# Reading a predicted nanobody interface, mutation by mutation

One aspartate stands out on this target: it sits on a helix with an isoleucine on one side and a leucine on the other, a negative charge in greasy surroundings. The target is a DUF2007 domain-containing protein from the Bacteroidota/Chlorobiota group, and the binder is a nanobody. Structures and changes in binding alike are computed here, never measured in the lab.

Target: MAKNNQPKTVLASRNTSIISVAESLLNDAGIIYQISKNGVTEIQVTGDENILNARKILIDLEELDFHDNR

Starting nanobody: QVQLVESGGGLVQAGGSLRLSCAASGFTSGIRLSGWYRQAPGKEREFVAAILWSSGSAYYADSVKGRFTISRDNAKNTVYLQMNSLKPEDTAVYYCAVLVIRLGSGVERYKYWGQGTQVTVSS

Modelled complex:
């Protein structure tokens, strides 16, 4: 497989609290990430293993903020 | 075996204060995000506050910012929610929840809930 350094989105949210928690979790896990803002904040990760791990780490954030204010 | 026990709920007049505790036992190593949720009768459960165990960084729902403070005590393995300036709309069952993430050969995620403690704020 060719090496692909293209960042992939692992979480997108308009909720700044969710984004802040996600950043803290990825930092604790030692996963390097990038922020992209275009109407919504996207957390992006590079590398197949990092992407898989980041998605596993972050899936529970939806349960922490199931019913955020609109 | 992880267990979470909430305490500190009760009946309080509007404008008053309560301090909730969530004592944890049975945890091992891992990334720990501890938090509080609440559910009022006829409503869906909502996020209140969370704290990252490693750094002590705290996060709040907009409805409680400036009134509630989450904290932790490493020695007692306990998370606290200090609730000030309470309003009748804060009436709910409050649940302690903990997310544990372990990194090994893969990512393991575990989510634990307490049984809840009732908070009632009268006008």
């Amino acid at each position: 497989m060719a090496k692909n350094n293209q960042p992939k989105t692992v979480l997108a949210s308009r909720n700044t609290s969710i984004i802040s928690v996600a950043e803290s979790l990825l930092n604790d896990a030692g996963i390097i990430y990038q922020i992209s803002k275009n109407g919504v904040t996207e957390i992006q990760v590079t590398g197949d293993e990092n992407i898989l791990n980041a998605r596993k780490i972050l899936i529970d954030l939806e349960e922490l903020d199931f019913h955020d204010n609109r | 075996q992880v267990q979470l026990v909430e305490s500190g709920g009760g009946l309080v007049q509007a404008g008053g204060s309560l301090r909730l505790s969530c004592a944890a036992s049975g945890f091992t190593s891992g990334i720990r995000l501890s938090g509080w949720y609440r559910q009022a009768p006829g409503k869906e459960r909502e996020f209140v506050a969370a704290i990252l165990w490693s750094s002590g960084s705290a996060y709040y729902a907009d409805s409680v910012k400036g009134r509630f403070t989450i904290s932790r005590d490493n020695a007692k393995n306990t998370v606290y929610l200090q609730m000030n300036s309470l309003k009748p709309e804060d009436t709910a069952v409050y649940y302690c929840a903990v997310l544990v993430i372990r990194l090994g050969s893969g990512v393991e995620r575990y989510k634990y809930w307490g049984q809840g403690t009732q908070v009632t704020v009268s006008s």

The aspartate is the target's Asp60. Nearby helices add greasy residues such as Ile18, Val21 and Ile57, and polar ones such as Ser20 and Ser24. Nanobody residues are numbered straight along the chain. The starting nanobody has no confident predicted placement on the target. Each mutant below is built on the working design, and replaces it only if predicted to bind better.

## p.Leu52Met, p.Ile101Val, p.Arg109Leu

Together, p.Leu52Met in CDR2 and p.Ile101Val and p.Arg109Leu in CDR3 are predicted to make binding worse. Neither the old side chains nor the new ones have a reliable position against the target, so no contact explains the loss. The starting nanobody remains the working design.

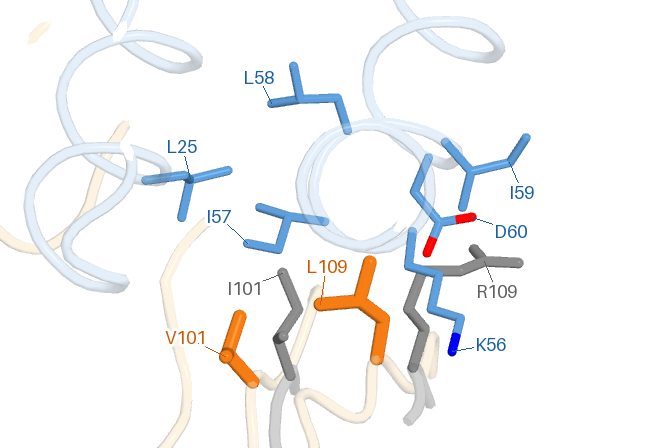
Close-up of p.Arg109Leu and p.Ile101Val near the target's Lys56, Ile57 and Asp60, with old side chains gray, new ones orange and target residues blue. Dashes in these pictures mark polar contacts in a single prediction; a bond that most other predictions lack is treated as absent in the text.

## p.Ser55Thr, p.Ala58Thr, p.Tyr59Ile

The CDR2 trio p.Ser55Thr, p.Ala58Thr and p.Tyr59Ile is expected to be a far stronger binder, and it becomes the working design. A confident pose now appears. Ile59 nestles against the target's Ser17, Ile18 and Val21, while Thr55 and Thr58 make light contact with Ser24 and Ser17. Swapping an aromatic ring with a polar hydroxyl for a compact, greasy side chain probably suits Ile18 and Val21, though the trio was tested only as a set.

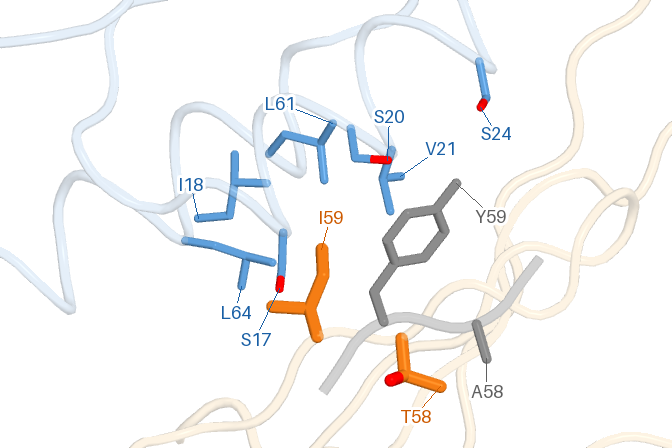
Close-up of p.Tyr59Ile and p.Ala58Thr beside the target's Ser17, Ile18 and Val21.

## p.Ser57Val, p.Ile59His, p.Leu103Tyr

Combining p.Ser57Val and p.Ile59His in CDR2 with p.Leu103Tyr in CDR3 is expected to hurt badly. In the working design, Ser57 grazes the target's Ser20 and Val21, Ile59 fills its greasy patch, and Leu103 rests on Ala29. The mutant has no confident pose. Histidine is more polar than isoleucine, which may cost it the fit at position 59.

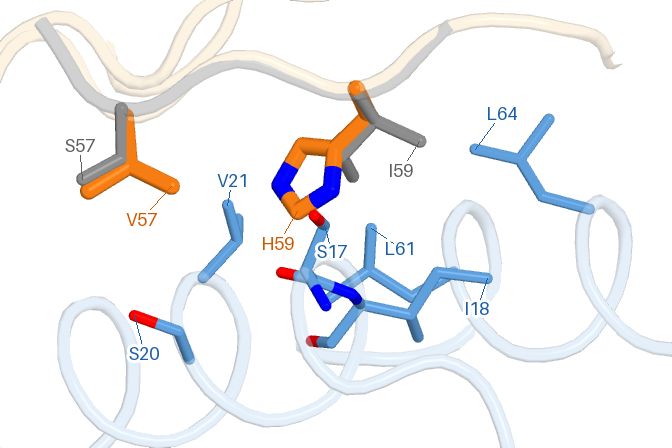
Close-up of p.Ile59His and p.Ser57Val near the target's Ser17, Ile18 and Val21, with the mutant laid onto the earlier pose.

## p.Leu33Tyr, p.Ser57Leu, p.Ser105His

With p.Leu33Tyr in CDR1, p.Ser57Leu in CDR2 and p.Ser105His in CDR3, the mutant is predicted to bind much worse. It does gain contacts: Tyr33 reaches the target's Asp60, Glu63 and Leu64, and Leu57 covers Val21 and Leu25. But the pose shifts, and Ile101, Leu103 and Val107 lose their places on Ile57, Ala29 and Asn53. The larger side chains at 33 and 57 may push the binder off its earlier footing.

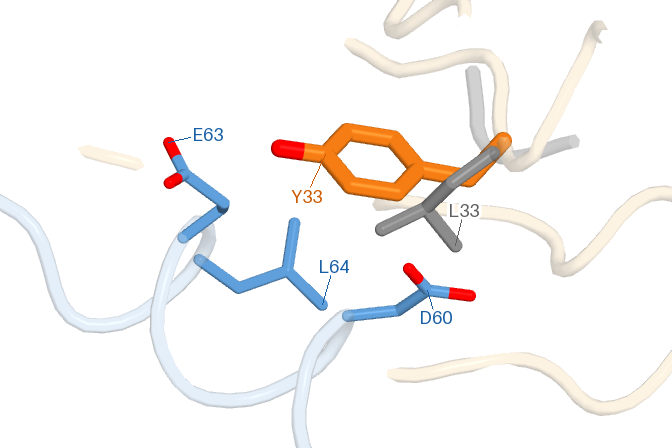
Close-up of p.Leu33Tyr near the target's Asp60, Glu63 and Leu64, with the old binder laid onto the new pose.

## p.Ile59Glu, p.Ile101Leu, p.Val107Gly

A large predicted loss follows from p.Ile59Glu in CDR2 with p.Ile101Leu and p.Val107Gly in CDR3. Before the change, Ile101 sits on the target's Ile57, and Val107 covers Asn53, Lys56 and Ile57 while its backbone hydrogen-bonds to Lys56. Afterwards no placement is trustworthy. A negative charge beside Ile18 and Val21 is a likely contributor, but the other two mutations may matter as well.

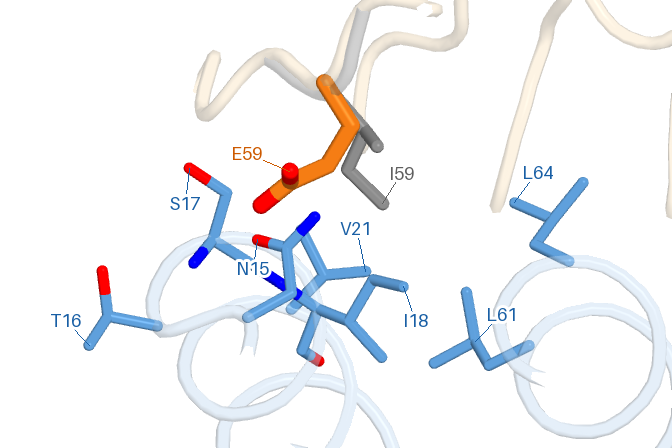
Close-up of p.Ile59Glu near the target's Ser17, Ile18 and Val21, with the mutant laid onto the earlier pose.

## p.Leu99Arg, p.Val107Pro, p.Arg109Ser

These three CDR3 mutations, p.Leu99Arg, p.Val107Pro and p.Arg109Ser, are jointly predicted to be strongly deleterious. In the working design, Arg109 forms a salt bridge with the target's Asp60, hydrogen-bonds to the backbone of Lys56 and lies against Ile59. Ser109 and Pro107 keep no steady contact. Arg99 makes its own salt bridges with Asp60 and Glu63, but in a different pose, so a relocated positive charge apparently does not make up for what is lost.

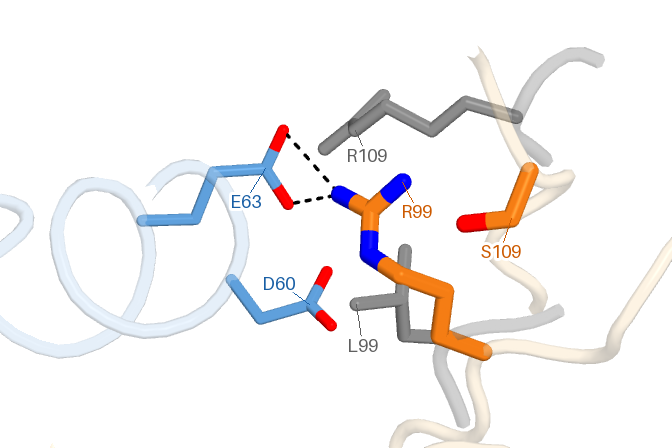
Close-up of p.Arg109Ser and p.Leu99Arg near the target's Asp60 and Glu63, with the old binder laid onto the new pose.

## p.Ser57Asn, p.Ile101Val, p.Lys111Val

Here p.Ser57Asn in CDR2 joins p.Ile101Val and p.Lys111Val in CDR3, and the mutant is expected to be a much weaker binder. Asn57 gains hydrogen bonds to the target's Ser20 and Ser24. Against that, Val101 only brushes Ile57, and Val111 swaps Lys111's salt bridge with Asp60 for contact with Phe66 in a shifted pose. Losing a positive charge opposite Asp60 is a plausible cause.

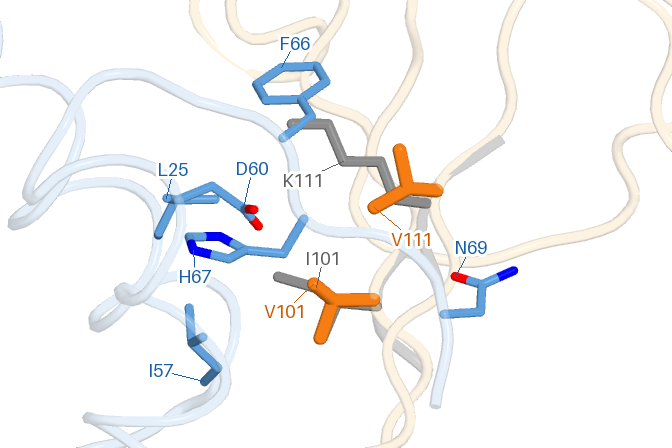
Close-up of p.Lys111Val and p.Ile101Val near the target's Ile57, Asp60 and Phe66.

## p.Ser54His, p.Leu103Tyr, p.Lys111His

Mutating CDR2 with p.Ser54His and CDR3 with p.Leu103Tyr and p.Lys111His is predicted to be highly deleterious. The working design has Ser54 lightly touching the target's Asp28, Leu103 on Ala29 and Lys111 paired with Asp60. None of this survives in a reliable pose. Histidine carries a positive charge less dependably than lysine, which may weaken the pairing with Asp60.

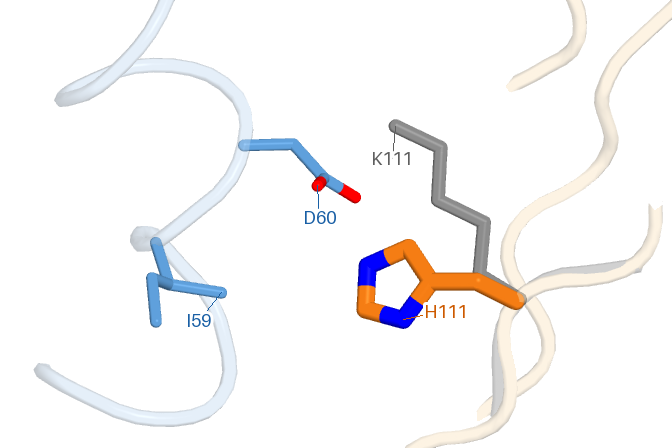
Close-up of p.Lys111His near the target's Ile59 and Asp60, with the mutant laid onto the earlier pose.

## p.Ile101Leu, p.Leu103Thr, p.Arg109His

The CDR3 set p.Ile101Leu, p.Leu103Thr and p.Arg109His brings another large predicted loss. Leu101 spreads over the target's Asp28, Ala29 and Ile57, and the binder's Arg32 picks up a salt bridge with Asp28. Yet Thr103 has only a light hold on Ala29, and His109 contacts Lys56 and Ile57 without the former salt bridge to Asp60. Losing that charge pair may outweigh the gains.

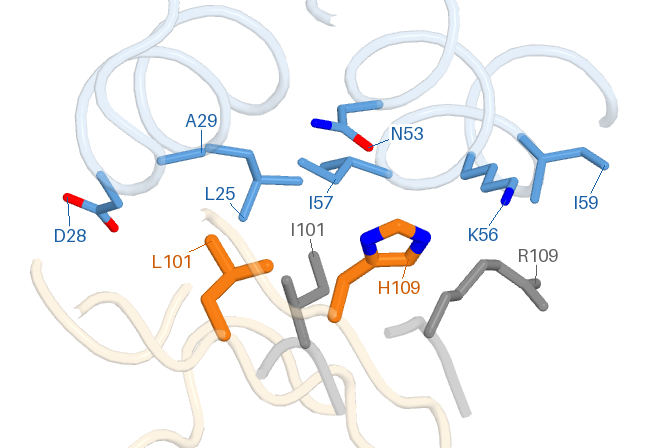
Close-up of p.Arg109His and p.Ile101Leu near the target's Asp28, Ala29, Lys56 and Ile57.

## p.Ser54Pro, p.Ile59Leu, p.Leu103Ile

With p.Ser54Pro and p.Ile59Leu in CDR2 and p.Leu103Ile in CDR3, binding is predicted to be far worse. The confident pose disappears, and with it the contacts of all three positions. Two of these mutations merely exchange leucine and isoleucine, equally greasy and equal in size, so the contacts alone do not explain the scale of the loss.

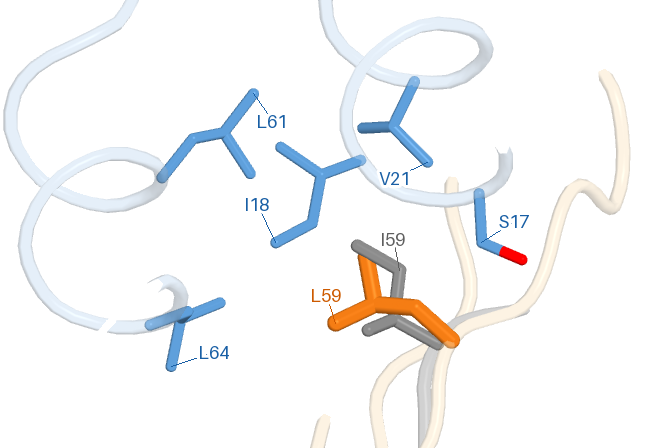
Close-up of p.Ile59Leu near the target's Ser17, Ile18 and Val21.

## p.Leu52Gly, p.Ile59Leu, p.Val107Tyr

Joining p.Leu52Gly and p.Ile59Leu in CDR2 to p.Val107Tyr in CDR3 is expected to hurt severely. Leu52 had covered the target's Ser24 and Leu25, and Val107 had rested on Asn53, Lys56 and Ile57. The mutant has no dependable pose. Glycine has no side chain to cover Leu25, and tyrosine is much bulkier than valine; either change could contribute.

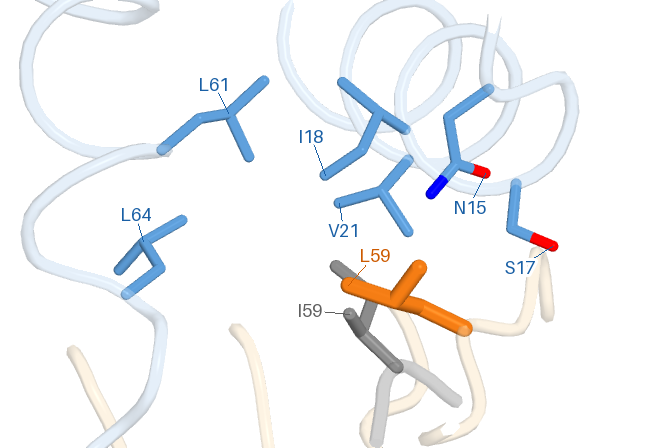
Close-up of p.Ile59Leu near the target's Ser17, Ile18, Val21 and Leu61.

## p.Thr58Ala, p.Ile59Tyr, p.Leu99Arg

Two CDR2 mutations, p.Thr58Ala and p.Ile59Tyr, restore the starting residues, and p.Leu99Arg alters CDR3; the mutant is predicted to bind much worse. Once more the confident pose is gone. Thr55 remains, so it is evidently not enough to hold the pose in this setting. Tyrosine's larger, more polar side chain may again fit poorly against Ile18 and Val21, although Arg99 clouds the comparison.

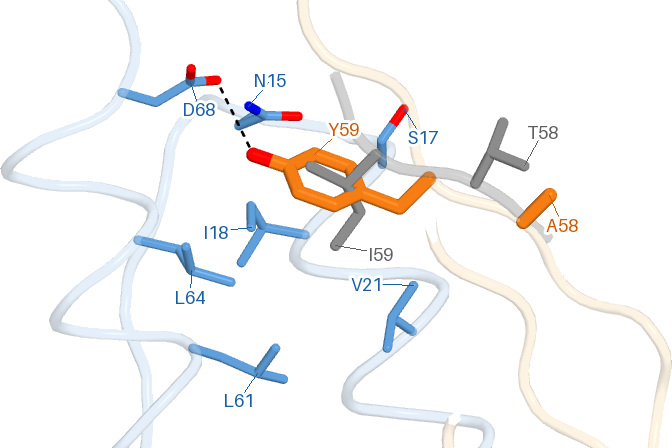
Close-up of p.Ile59Tyr and p.Thr58Ala near the target's Ser17, Ile18 and Val21.

## p.Ser54Asn, p.Ile59Leu, p.Arg109Asn

For p.Ser54Asn and p.Ile59Leu in CDR2 plus p.Arg109Asn in CDR3, the prediction is a much weaker binder. Asn54 still grazes the target's Asp28. Leu59 keeps Ser17 and Ile18 but loses Val21, and Asn109 keeps its hydrogen bond to the Lys56 backbone but loses the salt bridge with Asp60. Neutral asparagine cannot replace arginine's charge, a likely part of the loss.

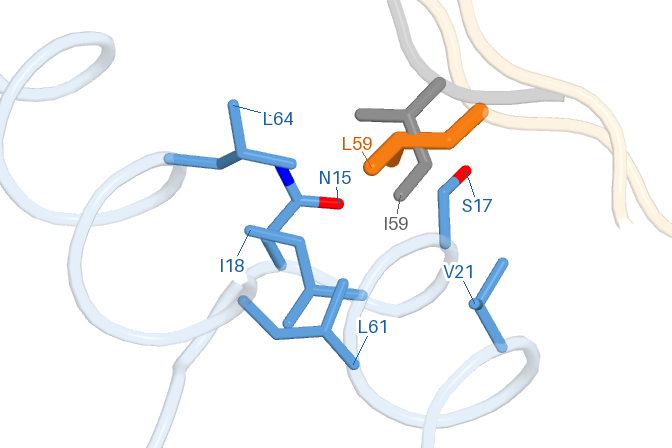
Close-up of p.Ile59Leu near the target's Ser17, Ile18 and Val21.

## p.Arg32Lys, p.Ser57Asn, p.Leu103Val

One mutation per loop, p.Arg32Lys in CDR1, p.Ser57Asn in CDR2 and p.Leu103Val in CDR3, is together expected to help, and the mutant becomes the working design. Lys32 gives up Arg32's contact with the target's Leu25, while Val103 still rests on Ala29. Asn57 hydrogen-bonds to Ser20 and Ser24, where Ser57 had only light contact. A larger polar side chain facing two serines is a reasonable explanation, though not an isolated one.

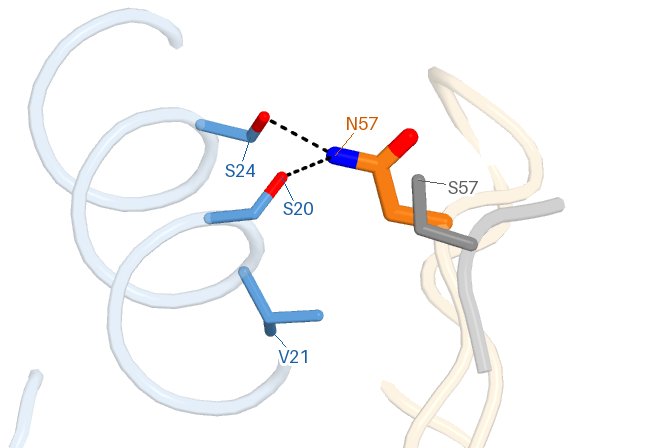
Close-up of p.Ser57Asn near the target's Ser20, Val21 and Ser24.

## p.Leu33Ala, p.Ile101Val, p.Arg109Tyr

Changing CDR1 with p.Leu33Ala and CDR3 with p.Ile101Val and p.Arg109Tyr is predicted to be severely deleterious. Leu33's light touch on the target's Val21 and Leu61, Ile101's hold on Ile57 and Arg109's salt bridge with Asp60 all vanish with the confident pose. Tyrosine has no positive charge to offer Asp60, and the two smaller greasy residues may cover less surface.

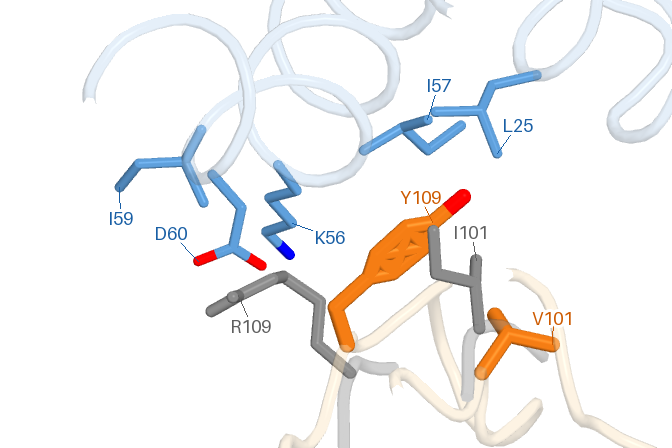
Close-up of p.Arg109Tyr and p.Ile101Val near the target's Lys56, Ile57 and Asp60, with the mutant laid onto the earlier pose.

## p.Thr58Glu, p.Ile101Asn, p.Val103Pro

Adding p.Thr58Glu in CDR2 and p.Ile101Asn and p.Val103Pro in CDR3 leads to a large predicted loss. The binder adopts a different pose in which Glu58 scarcely meets the target's Val21, and Asn101 and Pro103 hold nothing steadily. Polar asparagine is probably a poor partner for Ile57, which Ile101 had covered.

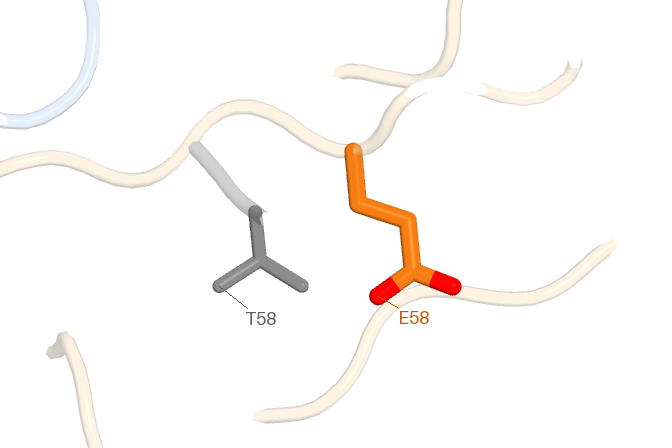
Close-up of p.Thr58Glu, with no target residue near enough to be drawn.

## p.Ser54Arg, p.Thr58Ile, p.Gly106Asp

The combination of p.Ser54Arg and p.Thr58Ile in CDR2 with p.Gly106Asp in CDR3 is predicted to bind worse. On paper it gains: Arg54 replaces Ser54's hydrogen bond to the target's Asp28 with a salt bridge, and Asp106 forms another with Lys56. Ile58 loses a light contact with Val21, and Leu52 moves from Ser24 to Val21. These contacts do not clearly explain the loss.

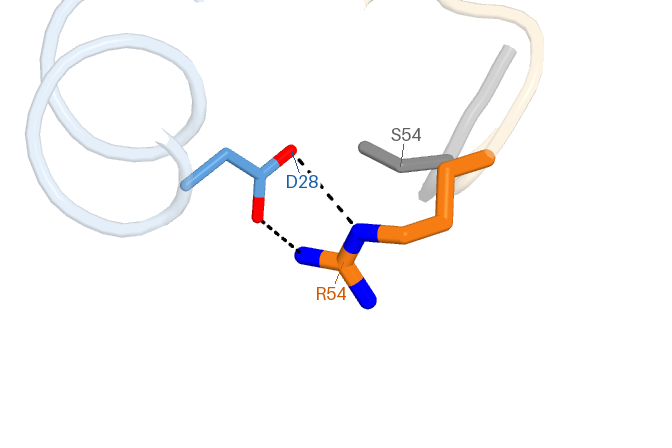
Close-up of p.Ser54Arg near the target's Asp28.

## p.Leu52Ala, p.Trp53Ser, p.Ser105Glu

Finally, p.Leu52Ala and p.Trp53Ser in CDR2 with p.Ser105Glu in CDR3 give a predicted gain, and are carried forward. Ala52 touches the target's Ser24 and Val21 only lightly, position 53 has no steady contact before or after, and Glu105 still just grazes Glu49. Meanwhile Thr55 gains a hydrogen bond to Ser24, and Leu33 settles on Leu25. Smaller side chains at 52 and 53 may allow this, but the contacts leave it uncertain.

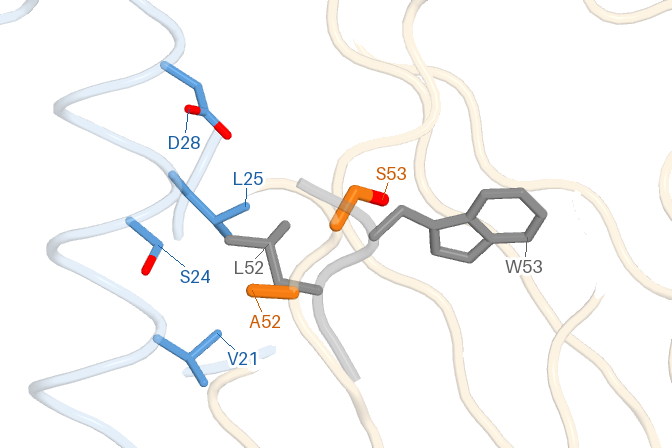
Close-up of p.Leu52Ala and p.Trp53Ser near the target's Val21, Ser24, Leu25 and Asp28.

## The final design

This last mutant is the best overall, predicted to bind far better than the starting nanobody, with a confident interface.

Final nanobody: QVQLVESGGGLVQAGGSLRLSCAASGFTSGIKLSGWYRQAPGKEREFVAAIASSTGNTIYADSVKGRFTISRDNAKNTVYLQMNSLKPEDTAVYYCAVLVIRVGEGVERYKYWGQGTQVTVSS

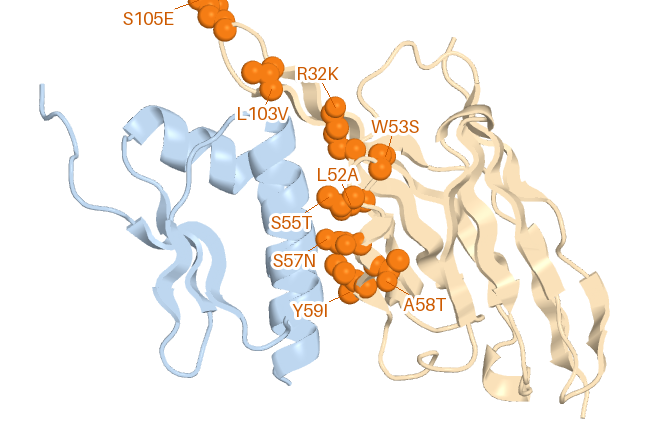
The whole final complex, with the target pale blue, the binder pale orange and the side chains that differ from the start shown as orange spheres.

## What this target wants from a binder

The predictions favor a greasy core ringed by matched polar and charged contacts. At binder position 59, isoleucine suits the target's Ser17, Ile18 and Val21; mutants with tyrosine, histidine, glutamate or leucine there all do worse, though always alongside other mutations. Ile101 on Ile57 and a small greasy residue such as Val103 on Ala29 extend that core. Val107 adds contact with Asn53 and Ile57, plus a backbone hydrogen bond to Lys56.

Asp60 calls for positive charge. Arg109 and Lys111 both pair with it, and every mutant that replaces either is predicted to be worse. Around the rim, modest polar side chains fit: Ser54 beside Asp28, Thr55 beside Ser24 and Asn57 beside Ser20.

What to avoid, on this evidence, is polar or charged residues at 59 and 101, loss of positive charge at 109 or 111, and bulk at 107. New salt bridges elsewhere are no guarantee of a gain. Because mutations always came in threes, these are patterns rather than proofs, and testing them singly would be the natural next step.